# Antibody substitutions against a DUF2513 domain-containing protein from Chloroflexota

Target (residues cited without a prefix): MKGPLDHPEARLLLAGLARGGRLRDARDLEGVKRVTFELDGEARAVSPEAVAALVAAGLIDSNKKFPSATYWLTEAGKRAAAARALPRQGPLNTD

Starting antibody Fv (heavy chain H:, light chain L:, each numbered sequentially): VH: QVQLKQSGPGLVQPSQSLSITCTVSGFSLTSYEVHWVRQSPGKGLEWLGVIFEGGGTDYNTPFTSRLSINKDNSKSQVFFKMNSLQSNDTAIYYCARPLGFLFQALGYWGQGTLVTVSA VL: DILLTQSPVILSVSPGERVSFSCRASQSISDKLHWYQQRTNGSPRLLIKYATQSVDGIPSRFSGSGSGTDFTLSINSVESEDIADYYCQQTYSYPYTFGAGTKLELK

The two are predicted to dock like this:
């Protein structure tokens, strides 16, 4: 079974949040969600689906503000980000 | 100036091991992951694996039993080792780094190491 | 694994012409497609990231379009230095995969 850590963008967001990055969404007047991540003076747009996957897995949470929200690591998210530093066990054939 | 410099070309006998050192400068291995990609006539460009900034690794499935990537952060060196080489492992091997922390696109590449496995 | 199919295999054009390279993914990969140039005896060089985004130091004649499954790299006026092989790469899921490439040559 693959979790969000097996998806490159979700894995990078988790690691970036652990390094002090800032993940925010905002909705324009037409209701379009735009999600950005900023770390060390660099910013980029990120897919809302990667954010949704992390939320669904309980690894990040938000202040639930409208029209913009800020996200942070949950305690489970902090543990998952720390595990990235260890050799990956991988799926079936690396057991 | 970000640079990745690879150890020189190799001639390898069948069944032997390949070792390549990628020496980096202009960035810290504690801040960026390093990927390995090879290019061969039979398979073209092929992603082999990655070593993450924290030391964890992920390998492309066909290579999990014979590929090992390690690093020494203090020496700014990444070590690529692959065992049990055969003739179809003849390729140019590259180390590469993402353009930036959150960018997955590989913006910086080593010069490549030609590895020839004798027939 | 996600298959990337590049077409055509070879593009022959005259200097100054507009040229387009096609990359089609076997499933939706959102915008997680990147374009590389490789000159003879050179390492891959990143041209376009995330389907459409410019890369510092790359001439503005290079542009990218598409999302989902169909992607295009364009050079709006080919120069002789653009003779190279061009590859697309996806980073939507592991393992990362590359297309087989398109060779650009001048006639």
């Amino acid at each position: 079974m693959k979790g969000p850590l097996d998806h490159p963008e979700a894995r990078l967001l988790l690691a970036g949040l652990a390094r002090g990055g800032r993940l925010r969404d905002a909705r324009d007047l037409e209701g379009v969600k735009r999600v950005t991540f900023e770390l060390d003076g660099e910013a980029r747009a990120v897919s809302p689906e990667a954010v949704a996957a992390l939320v669904a897995a309980g690894l990040i949470d938000s202040n639930k503000k409208f029209p913009s929200a800020t996200y942070w690591l949950t305690e489970a998210g902090k543990r998952a980000a720390a595990a990235r530093a260890l050799p990956r066990q991988g799926p079936l054939n690396t057991d | 100036q970000v640079q990745l410099k690879q150890s020189g070309p190799g001639l390898v006998q069948p069944s032997q091991s390949l070792s390549i050192t990628c020496t980096v400068s202009g960035f810290s291995l504690t801040s960026y992951e390093v990927h390995w990609v090879r290019q061969s006539p039979g398979k073209g460009l092929e992603w082999l694996g990655v070593i993450f900034e924290g030391g964890g690794t992920d390998y492309n499935t066909p290579f999990t039993s014979r590929l090992s990537i390690n690093k020494d952060n203090s020496k700014s060196q990444v070590f690529f080792k692959m065992n049990s080489l055969q003739s179809n492992d003849t390729a140019i091997y590259y180390c590469a780094r993402p353009l930036g922390f959150l960018f997955q696109a590989l913006g910086y590449w080593g010069q490549g190491t030609l590895v020839t496995v004798s027939a | 694994d996600i298959l990337l199919t590049q077409s055509p295999v070879i593009l022959s054009v005259s200097p100054g012409e507009r040229v387009s390279f096609s990359c089609r993914a076997s499933q939706s990969i959102s915008d997680k497609l990147h374009w590389y140039q490789q000159r003879t005896n050179g390492s891959p060089r990143l041209l376009i990231k995330y389907a459409t985004q410019s890369v510092d130091g790359i001439p503005s004649r290079f542009s990218g379009s598409g999302s989902g499954t169909d992607f295009t790299l364009s050079i709006n006026s080919v120069e002789s230095e653009d003779i190279a092989d061009y590859y697309c790469q996806q980073t939507y899921s592991y393992p990362y995969t590359f297309g087989a490439g398109t060779k650009l040559e001048l006639k």

All structures and effects described here come from computational prediction, and none has been confirmed by experiment.

## Step 1: H:Gly54Asn/L:Lys32Ser

What happens when CDR-H2 gains an amide and CDR-L1 gives up a lysine? The variant is a poorer predicted binder, so the starting design remains the parent sequence. H:Asn54 rests against the target's Ala85, which glycine only grazed. However, L:Ser32 cannot replace the lysine's salt bridge to Glu9, and the antibody shifts, breaking the bridge from H:Glu53 to Arg84. These losses probably outweigh the gain.

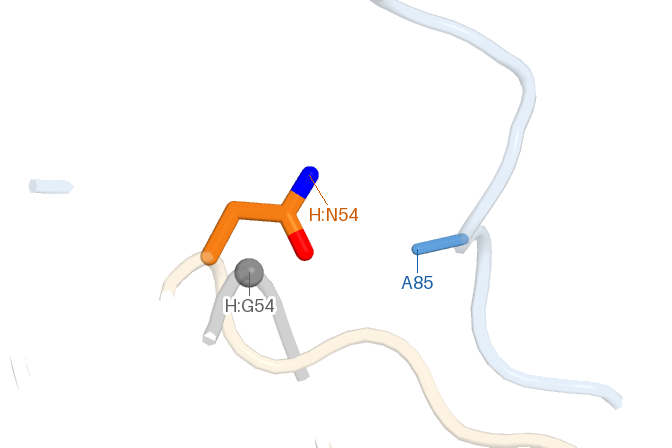
H:Gly54Asn near Ala85, with the old side chain in gray, the new one in orange and target residues in blue. The close-ups each come from a single predicted structure, whose polar contacts are dashed; the text follows the consensus of the predictions, so the two can differ.

## Step 2: H:Glu53Leu/H:Gly54Phe/H:Gln104Phe

How do three hydrophobic replacements in CDR-H2 and CDR-H3 fare? They are expected to reduce affinity sharply and are discarded. Leucine cannot keep the salt bridge from H:Glu53 to Arg84, and the rings add bulk where the parent sequence meets Ala85 and Pro8. The variant cannot be placed reliably, so its contacts are unknown.

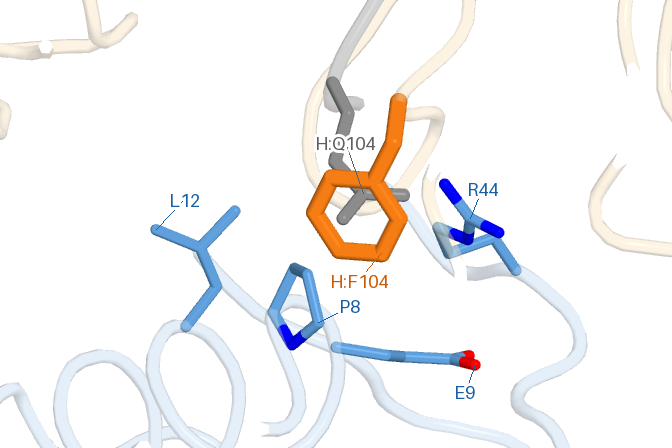
H:Gln104Phe with target Pro8, Glu9, Leu12 and Arg44.

## Step 3: H:Gln104Asp/L:Tyr50Trp

What do an acid in CDR-H3 and a larger ring in CDR-L2 do? The pair is computed to be unfavorable and is dropped. L:Trp50 lies against Arg44 as tyrosine did, while H:Asp104 gives up glutamine's contact with Pro8 and only brushes Leu12. A short, charged side chain may suit this nonpolar patch poorly.

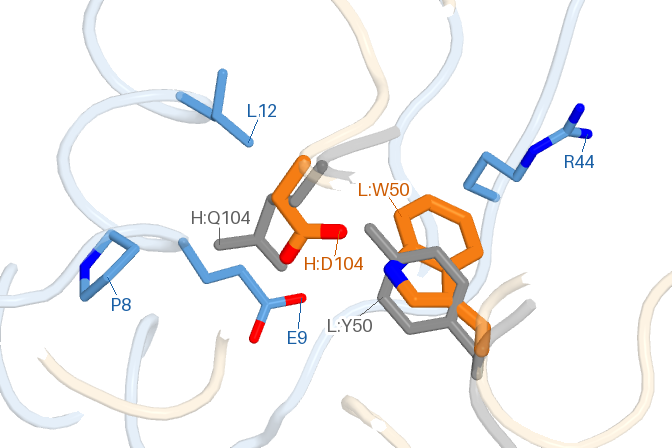
H:Gln104Asp/L:Tyr50Trp with target Pro8, Glu9, Leu12 and Arg44.

## Step 4: H:Glu33Val/H:Gly56Phe/L:Tyr94Asp

What follows from two hydrophobic heavy-chain replacements and an acid in CDR-L3? The variant is predicted to bind more weakly, leaving the parent sequence in place. L:Asp94 trades contact with Pro8 for a salt bridge to Arg11, and H:Phe56 leans on Arg84 instead of hydrogen-bonding to the Ala85 backbone. The antibody moves, and the likely cost is the loss of bridges from H:Glu33 and H:Glu53 to Arg84 and from H:Asp58 to Arg88.

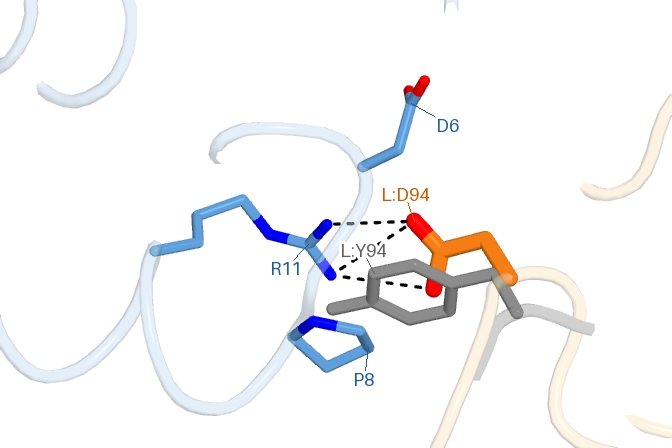
L:Tyr94Asp with target Asp6, Pro8 and Arg11.

## Step 5: H:Gly54Ser/L:Gln53Glu

How does a serine in CDR-H2 combine with an acid in CDR-L2? Together they are expected to enhance affinity, and the variant becomes the parent sequence. L:Glu53 forms a salt bridge with Arg44, where glutamine had no lasting contact. H:Ser54 merely skims Arg84, so the new charge pair is the likelier cause, even though H:Asp58 lets go of Arg88.

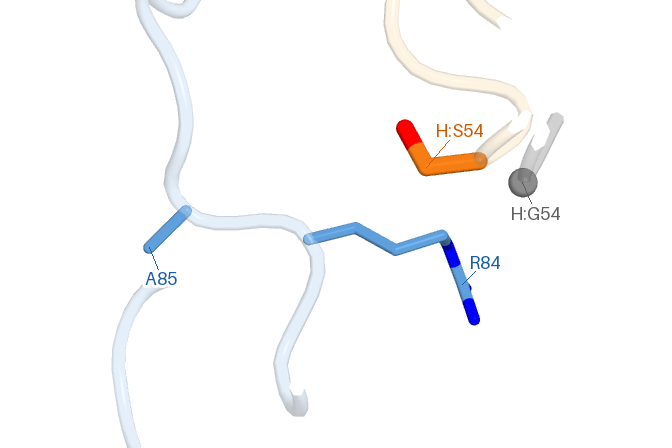
H:Gly54Ser with target Arg84 and Ala85.

## Step 6: H:Gly100Ser/H:Gln104Leu

What is the effect of serine and leucine in CDR-H3? The result is a better predicted binder, and both are carried forward. H:Leu104 nestles against Pro8 and Leu12, whereas glutamine only grazed Pro8 and Glu9. Covering this nonpolar helix surface plausibly helps. H:Ser100 adds a faint contact with Glu42, and L:Tyr94 swaps a hydrogen bond to Arg11 for one to the Asp6 backbone.

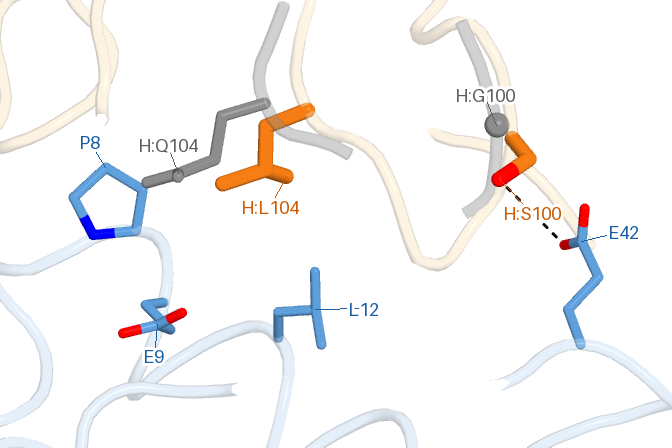
H:Gly100Ser/H:Gln104Leu with target Pro8, Glu9, Leu12 and Glu42.

## Step 7: H:Ser31Arg/H:Ser54Asn

What if serines in CDR-H1 and CDR-H2 become longer polar residues? This is predicted to stabilize the complex and gives the next parent sequence. H:Arg31 retains a backbone hydrogen bond to Arg19 and, despite that neighboring positive charge, bridges to Asp40. H:Asn54 hydrogen-bonds to the backbone of Ala81 and Ala83, where serine only brushed Arg11, and H:Glu53 now pairs with Arg11. Asparagine also appeared in step 1, so its value may depend on its surroundings.

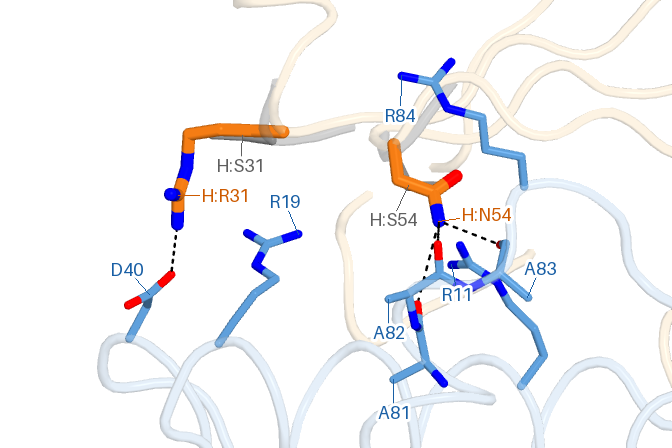
H:Ser31Arg/H:Ser54Asn with target Arg11, Arg19, Asp40 and Ala81 through Arg84.

## Step 8: H:Phe52Leu/H:Leu102Ala

How do smaller hydrophobic residues in CDR-H2 and CDR-H3 perform? The variant is predicted to bind much more weakly and is set aside. H:Leu52 still meets Arg11 and Leu86, but H:Ala102 reaches only Arg44, where leucine also covered Phe37, Glu42 and Ala43. Uncovering these strand residues probably hurts, as may the lost bridge from H:Glu53 to Arg11.

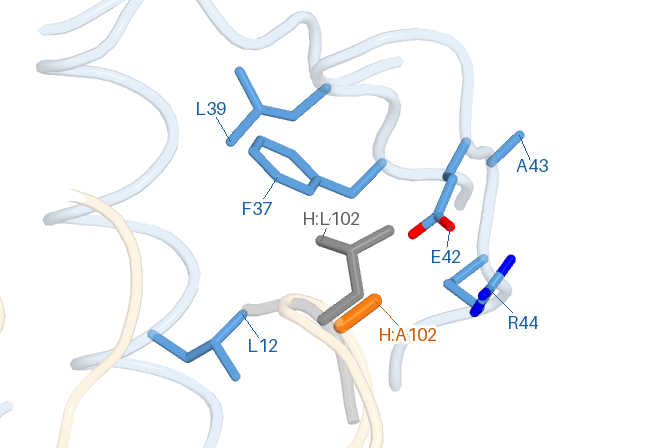
H:Leu102Ala with target Leu12, Phe37, Leu39 and Glu42 through Arg44.

## Step 9: H:Phe52Trp/L:Thr91Ser/L:Tyr92Asn

What comes of enlarging a CDR-H2 ring while trimming CDR-L3? The combination is expected to reduce affinity and is not kept. H:Trp52 exchanges Leu86 for Arg84 as the antibody shifts, and L:Ser91, like threonine, hardly meets Pro8. L:Asn92 loses tyrosine's packing and hydrogen bond at His7 and its hydrogen bond to Glu49, which new salt bridges elsewhere apparently fail to offset.

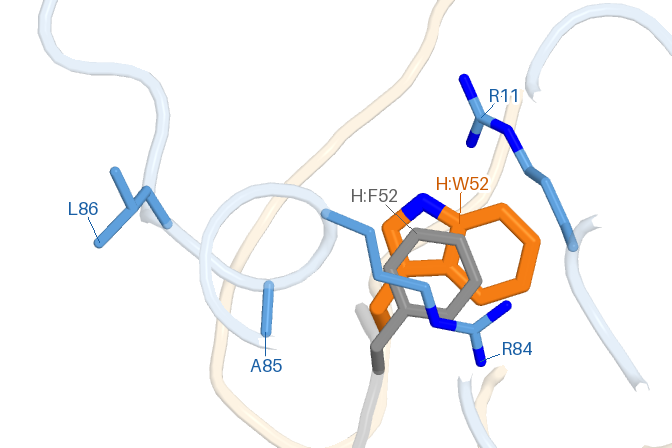
H:Phe52Trp with target Arg11, Arg84, Ala85 and Leu86.

## Step 10: H:Leu104Phe/L:Tyr50Gly

What if CDR-H3 gains a ring and CDR-L2 loses one? The exchange is computed to be strongly unfavorable, and the parent sequence stands. H:Phe104 keeps Pro8 and Leu12 and adds Glu9, but L:Gly50 has no side chain to lay against Arg44. Either that gap or the added bulk could explain why the antibody moves and loses bonds to Arg11 and His7.

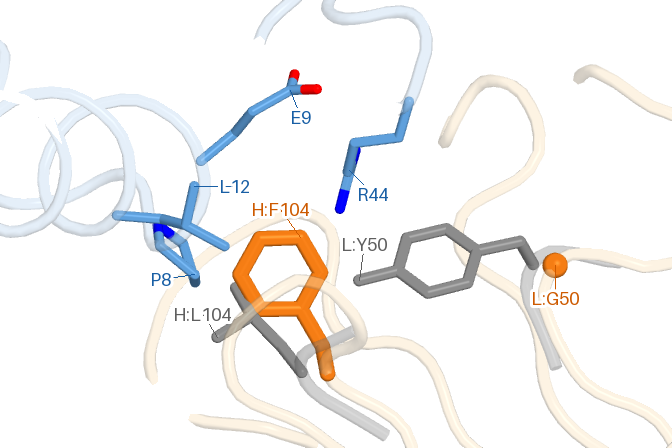
H:Leu104Phe/L:Tyr50Gly with target Pro8, Glu9, Leu12 and Arg44.

## Step 11: H:Glu33Asp/H:Phe101Leu/H:Phe103Pro

What results from shortening a CDR-H1 acid and replacing two CDR-H3 rings? The variant is predicted to bind more tightly and takes over as the parent sequence. H:Leu101 leaves the surface that phenylalanine covered, including Leu12, Ala15 and Arg19, for Asp40 and Glu42. The backbones of H:Leu101 and H:Leu102 both hydrogen-bond to Glu42, and H:Leu102 gains Leu39. H:Pro103 gives up close contact with Arg44 but may stiffen the loop, while H:Asp33 loses a faint touch on Arg11. The gain plausibly comes from the resettled loop.

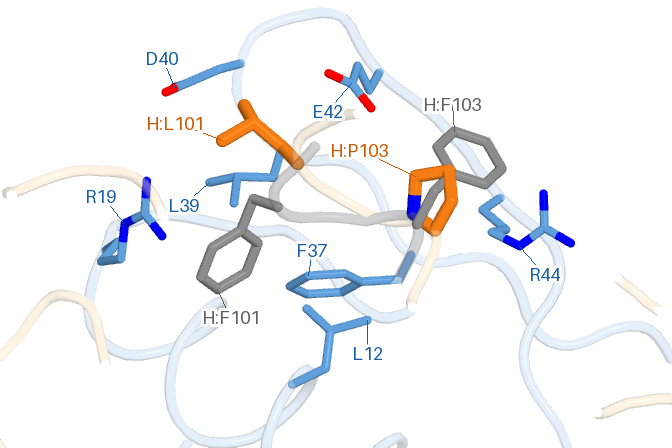
H:Phe101Leu/H:Phe103Pro with target Leu12, Arg19, Phe37, Leu39, Asp40, Glu42 and Arg44.

## Step 12: H:Gly107Ala/L:Ser93Asp

How do an extra methyl in CDR-H3 and an acid in CDR-L3 fare? They yield a far poorer predicted binder and are rejected. L:Asp93 bridges to Lys2, which serine only skimmed, and H:107 stays clear of the target either way. Yet H:Leu101 loses Glu42 and H:Leu102 loses Leu39. Alanine may distort the loop's base, though the contacts do not establish this.

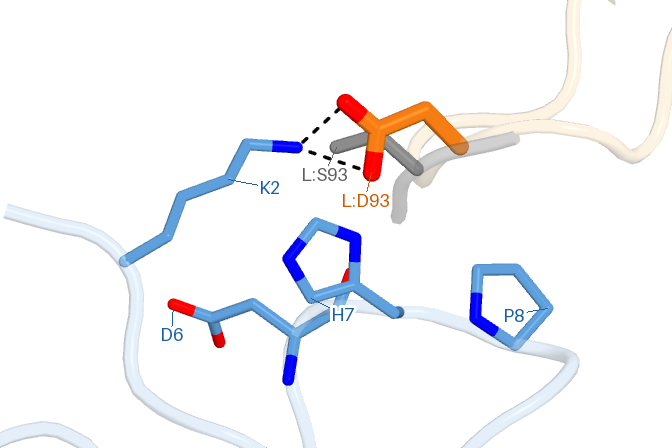
L:Ser93Asp with target Lys2, Asp6, His7 and Pro8.

## Step 13: H:Asn54Gly/L:Glu53Gln

What happens when these CDR-H2 and CDR-L2 positions revert to their starting residues? The reversal is predicted to destabilize the complex greatly, so the parent sequence stays. H:Gly54 loses the hydrogen bonds to Ala81, Ala83 and Arg84, and neutral L:Gln53 loses the Arg44 bridge. H:Leu101 also leaves Glu42. The two polar anchors appear important, though their shares cannot be separated.

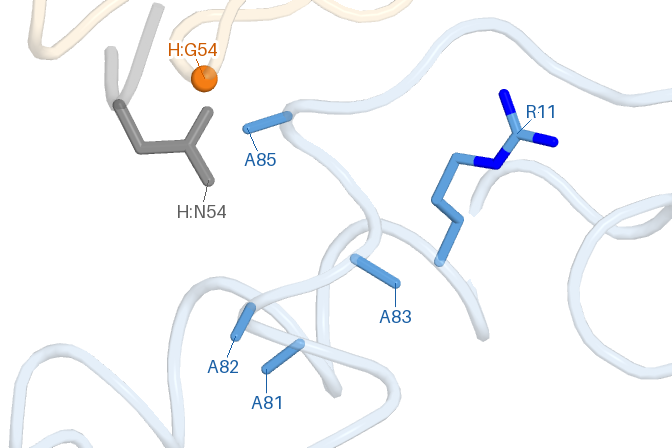
H:Asn54Gly with target Arg11, Ala81, Ala82, Ala83 and Ala85.

## Step 14: H:Asp58Glu/H:Leu101Phe/L:Tyr92Phe

What do a longer CDR-H2 acid and phenylalanines in CDR-H3 and CDR-L3 bring? They are expected to reduce affinity substantially and are discarded. H:Glu58 forfeits the Arg88 bridge, regained in the parent sequence, and sits near the like-charged Asp6. L:Phe92 loses its hold on His7. H:Phe101 returns to the surface around Ala15, and the loop's backbone bonds to Glu42 vanish, suggesting that broader hydrophobic contact does not repay these losses.

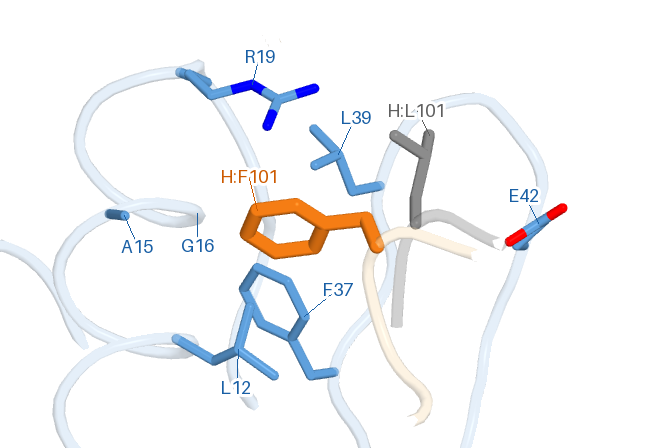
H:Leu101Phe with target Leu12, Ala15, Gly16, Arg19, Phe37, Leu39 and Glu42.

## Step 15: L:Tyr50Val/L:Tyr94Trp/L:Pro95Val

How does the light chain respond to two valines and a tryptophan? The trio is computed to be highly unfavorable and is dropped. In the parent sequence, L:Tyr50 covers Arg44, L:Tyr94 lies against Asp6 and Pro8, and L:Pro95, just touching Arg88, probably shapes CDR-L3. No dependable arrangement emerges for the variant, leaving the cause uncertain.

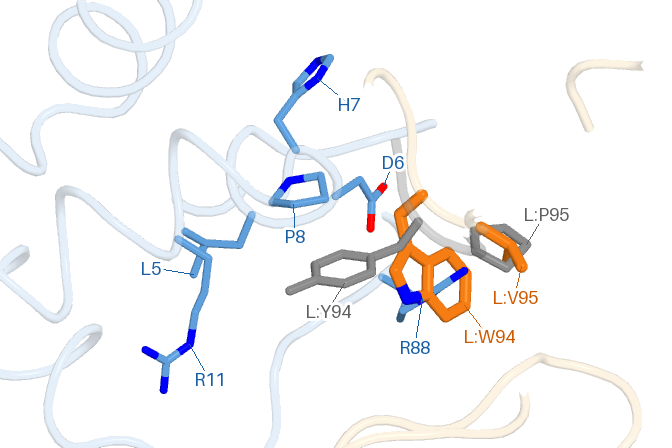
L:Tyr94Trp/L:Pro95Val laid onto the parent sequence's pose, with target Leu5 through Pro8, Arg11 and Arg88.

## Step 16: H:Leu104Met/L:Tyr94Gly

What about methionine in CDR-H3 with glycine in CDR-L3? This variant is predicted to bind far more weakly and is not adopted. Both original residues rest on Pro8. Glycine removes a ring and methionine is more flexible than leucine, so that shared grip may loosen, but the predicted placement is too uncertain to tell.

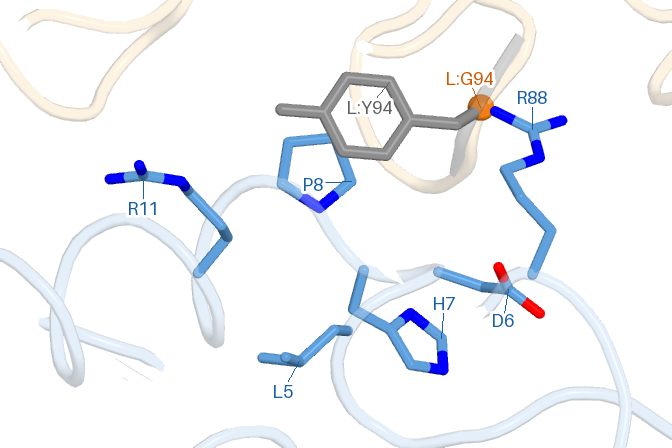
L:Tyr94Gly laid onto the parent sequence's pose, with target Leu5 through Pro8, Arg11 and Arg88.

## Step 17: H:Phe52Trp/H:Leu101His

What do tryptophan in CDR-H2 and histidine in CDR-H3 do together? They are predicted to destabilize the complex markedly, and the parent sequence is retained. H:His101 keeps the backbone bond to Glu42 and adds hydrogen bonds to Arg19 and Asp40. H:Trp52 trades Leu86 for Leu12, and the antibody shifts, losing the bond from H:Thr57 to Arg84 and the Arg88 bridge. A shift also accompanied tryptophan in step 9, suggesting that it is too bulky here.

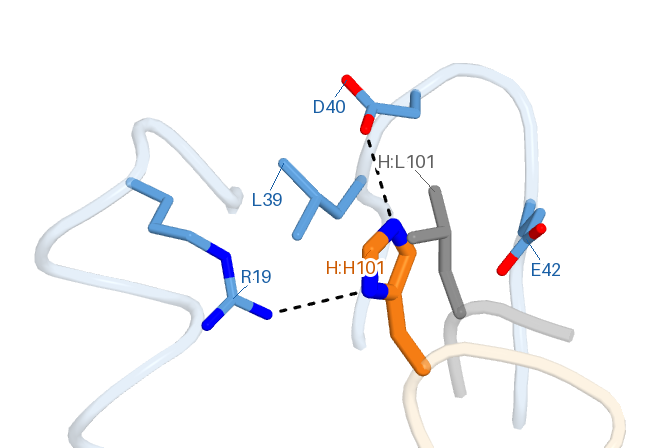
H:Leu101His with target Arg19, Leu39, Asp40 and Glu42.

## The resulting design

The best design comes from step 11 and also carries the substitutions of steps 5 to 7. It is a far better predicted binder than the start, with a confidently modelled interface.

Final sequences: VH: QVQLKQSGPGLVQPSQSLSITCTVSGFSLTRYDVHWVRQSPGKGLEWLGVIFENGGTDYNTPFTSRLSINKDNSKSQVFFKMNSLQSNDTAIYYCARPLSLLPLALGYWGQGTLVTVSA VL: DILLTQSPVILSVSPGERVSFSCRASQSISDKLHWYQQRTNGSPRLLIKYATESVDGIPSRFSGSGSGTDFTLSINSVESEDIADYYCQQTYSYPYTFGAGTKLELK

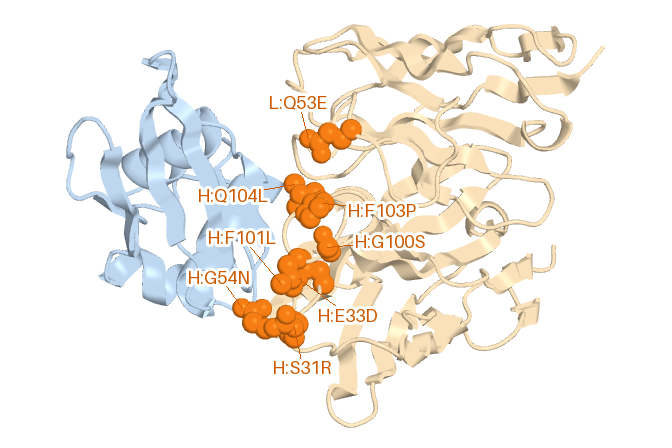
The whole final complex, with the target in pale blue, the binder in pale orange and side chains that differ from the start as orange spheres.

## What this target wants from a binder

Because substitutions came in groups, preferences at single positions are inferences. The predictions favor leucines in CDR-H3: H:Leu104 on Pro8 and Leu12, H:Leu102 across Phe37, Leu39 and Glu42 through Arg44, and H:Leu101 beside Asp40, with the loop's backbone bonded to Glu42. They also favor H:Phe52 against Arg11 and Leu86, and tyrosines at L:50 on Arg44, L:92 on His7, and L:94 and L:96 on Pro8.

Around this core, the predictions favor matched charges: H:Glu53 with Arg11, H:Asp58 with Arg88, L:Glu53 with Arg44, H:Arg31 with Asp40 and L:Lys32 with Glu9. The amide of H:Asn54 suits the backbone of Ala81 and Ala83.

They argue against shrinking H:Leu102, removing the light-chain tyrosines, placing tryptophan at H:52, or putting an aromatic ring at H:101 or H:104. A new salt bridge or hydrogen bond is not expected to enhance affinity if it comes at the cost of several established contacts.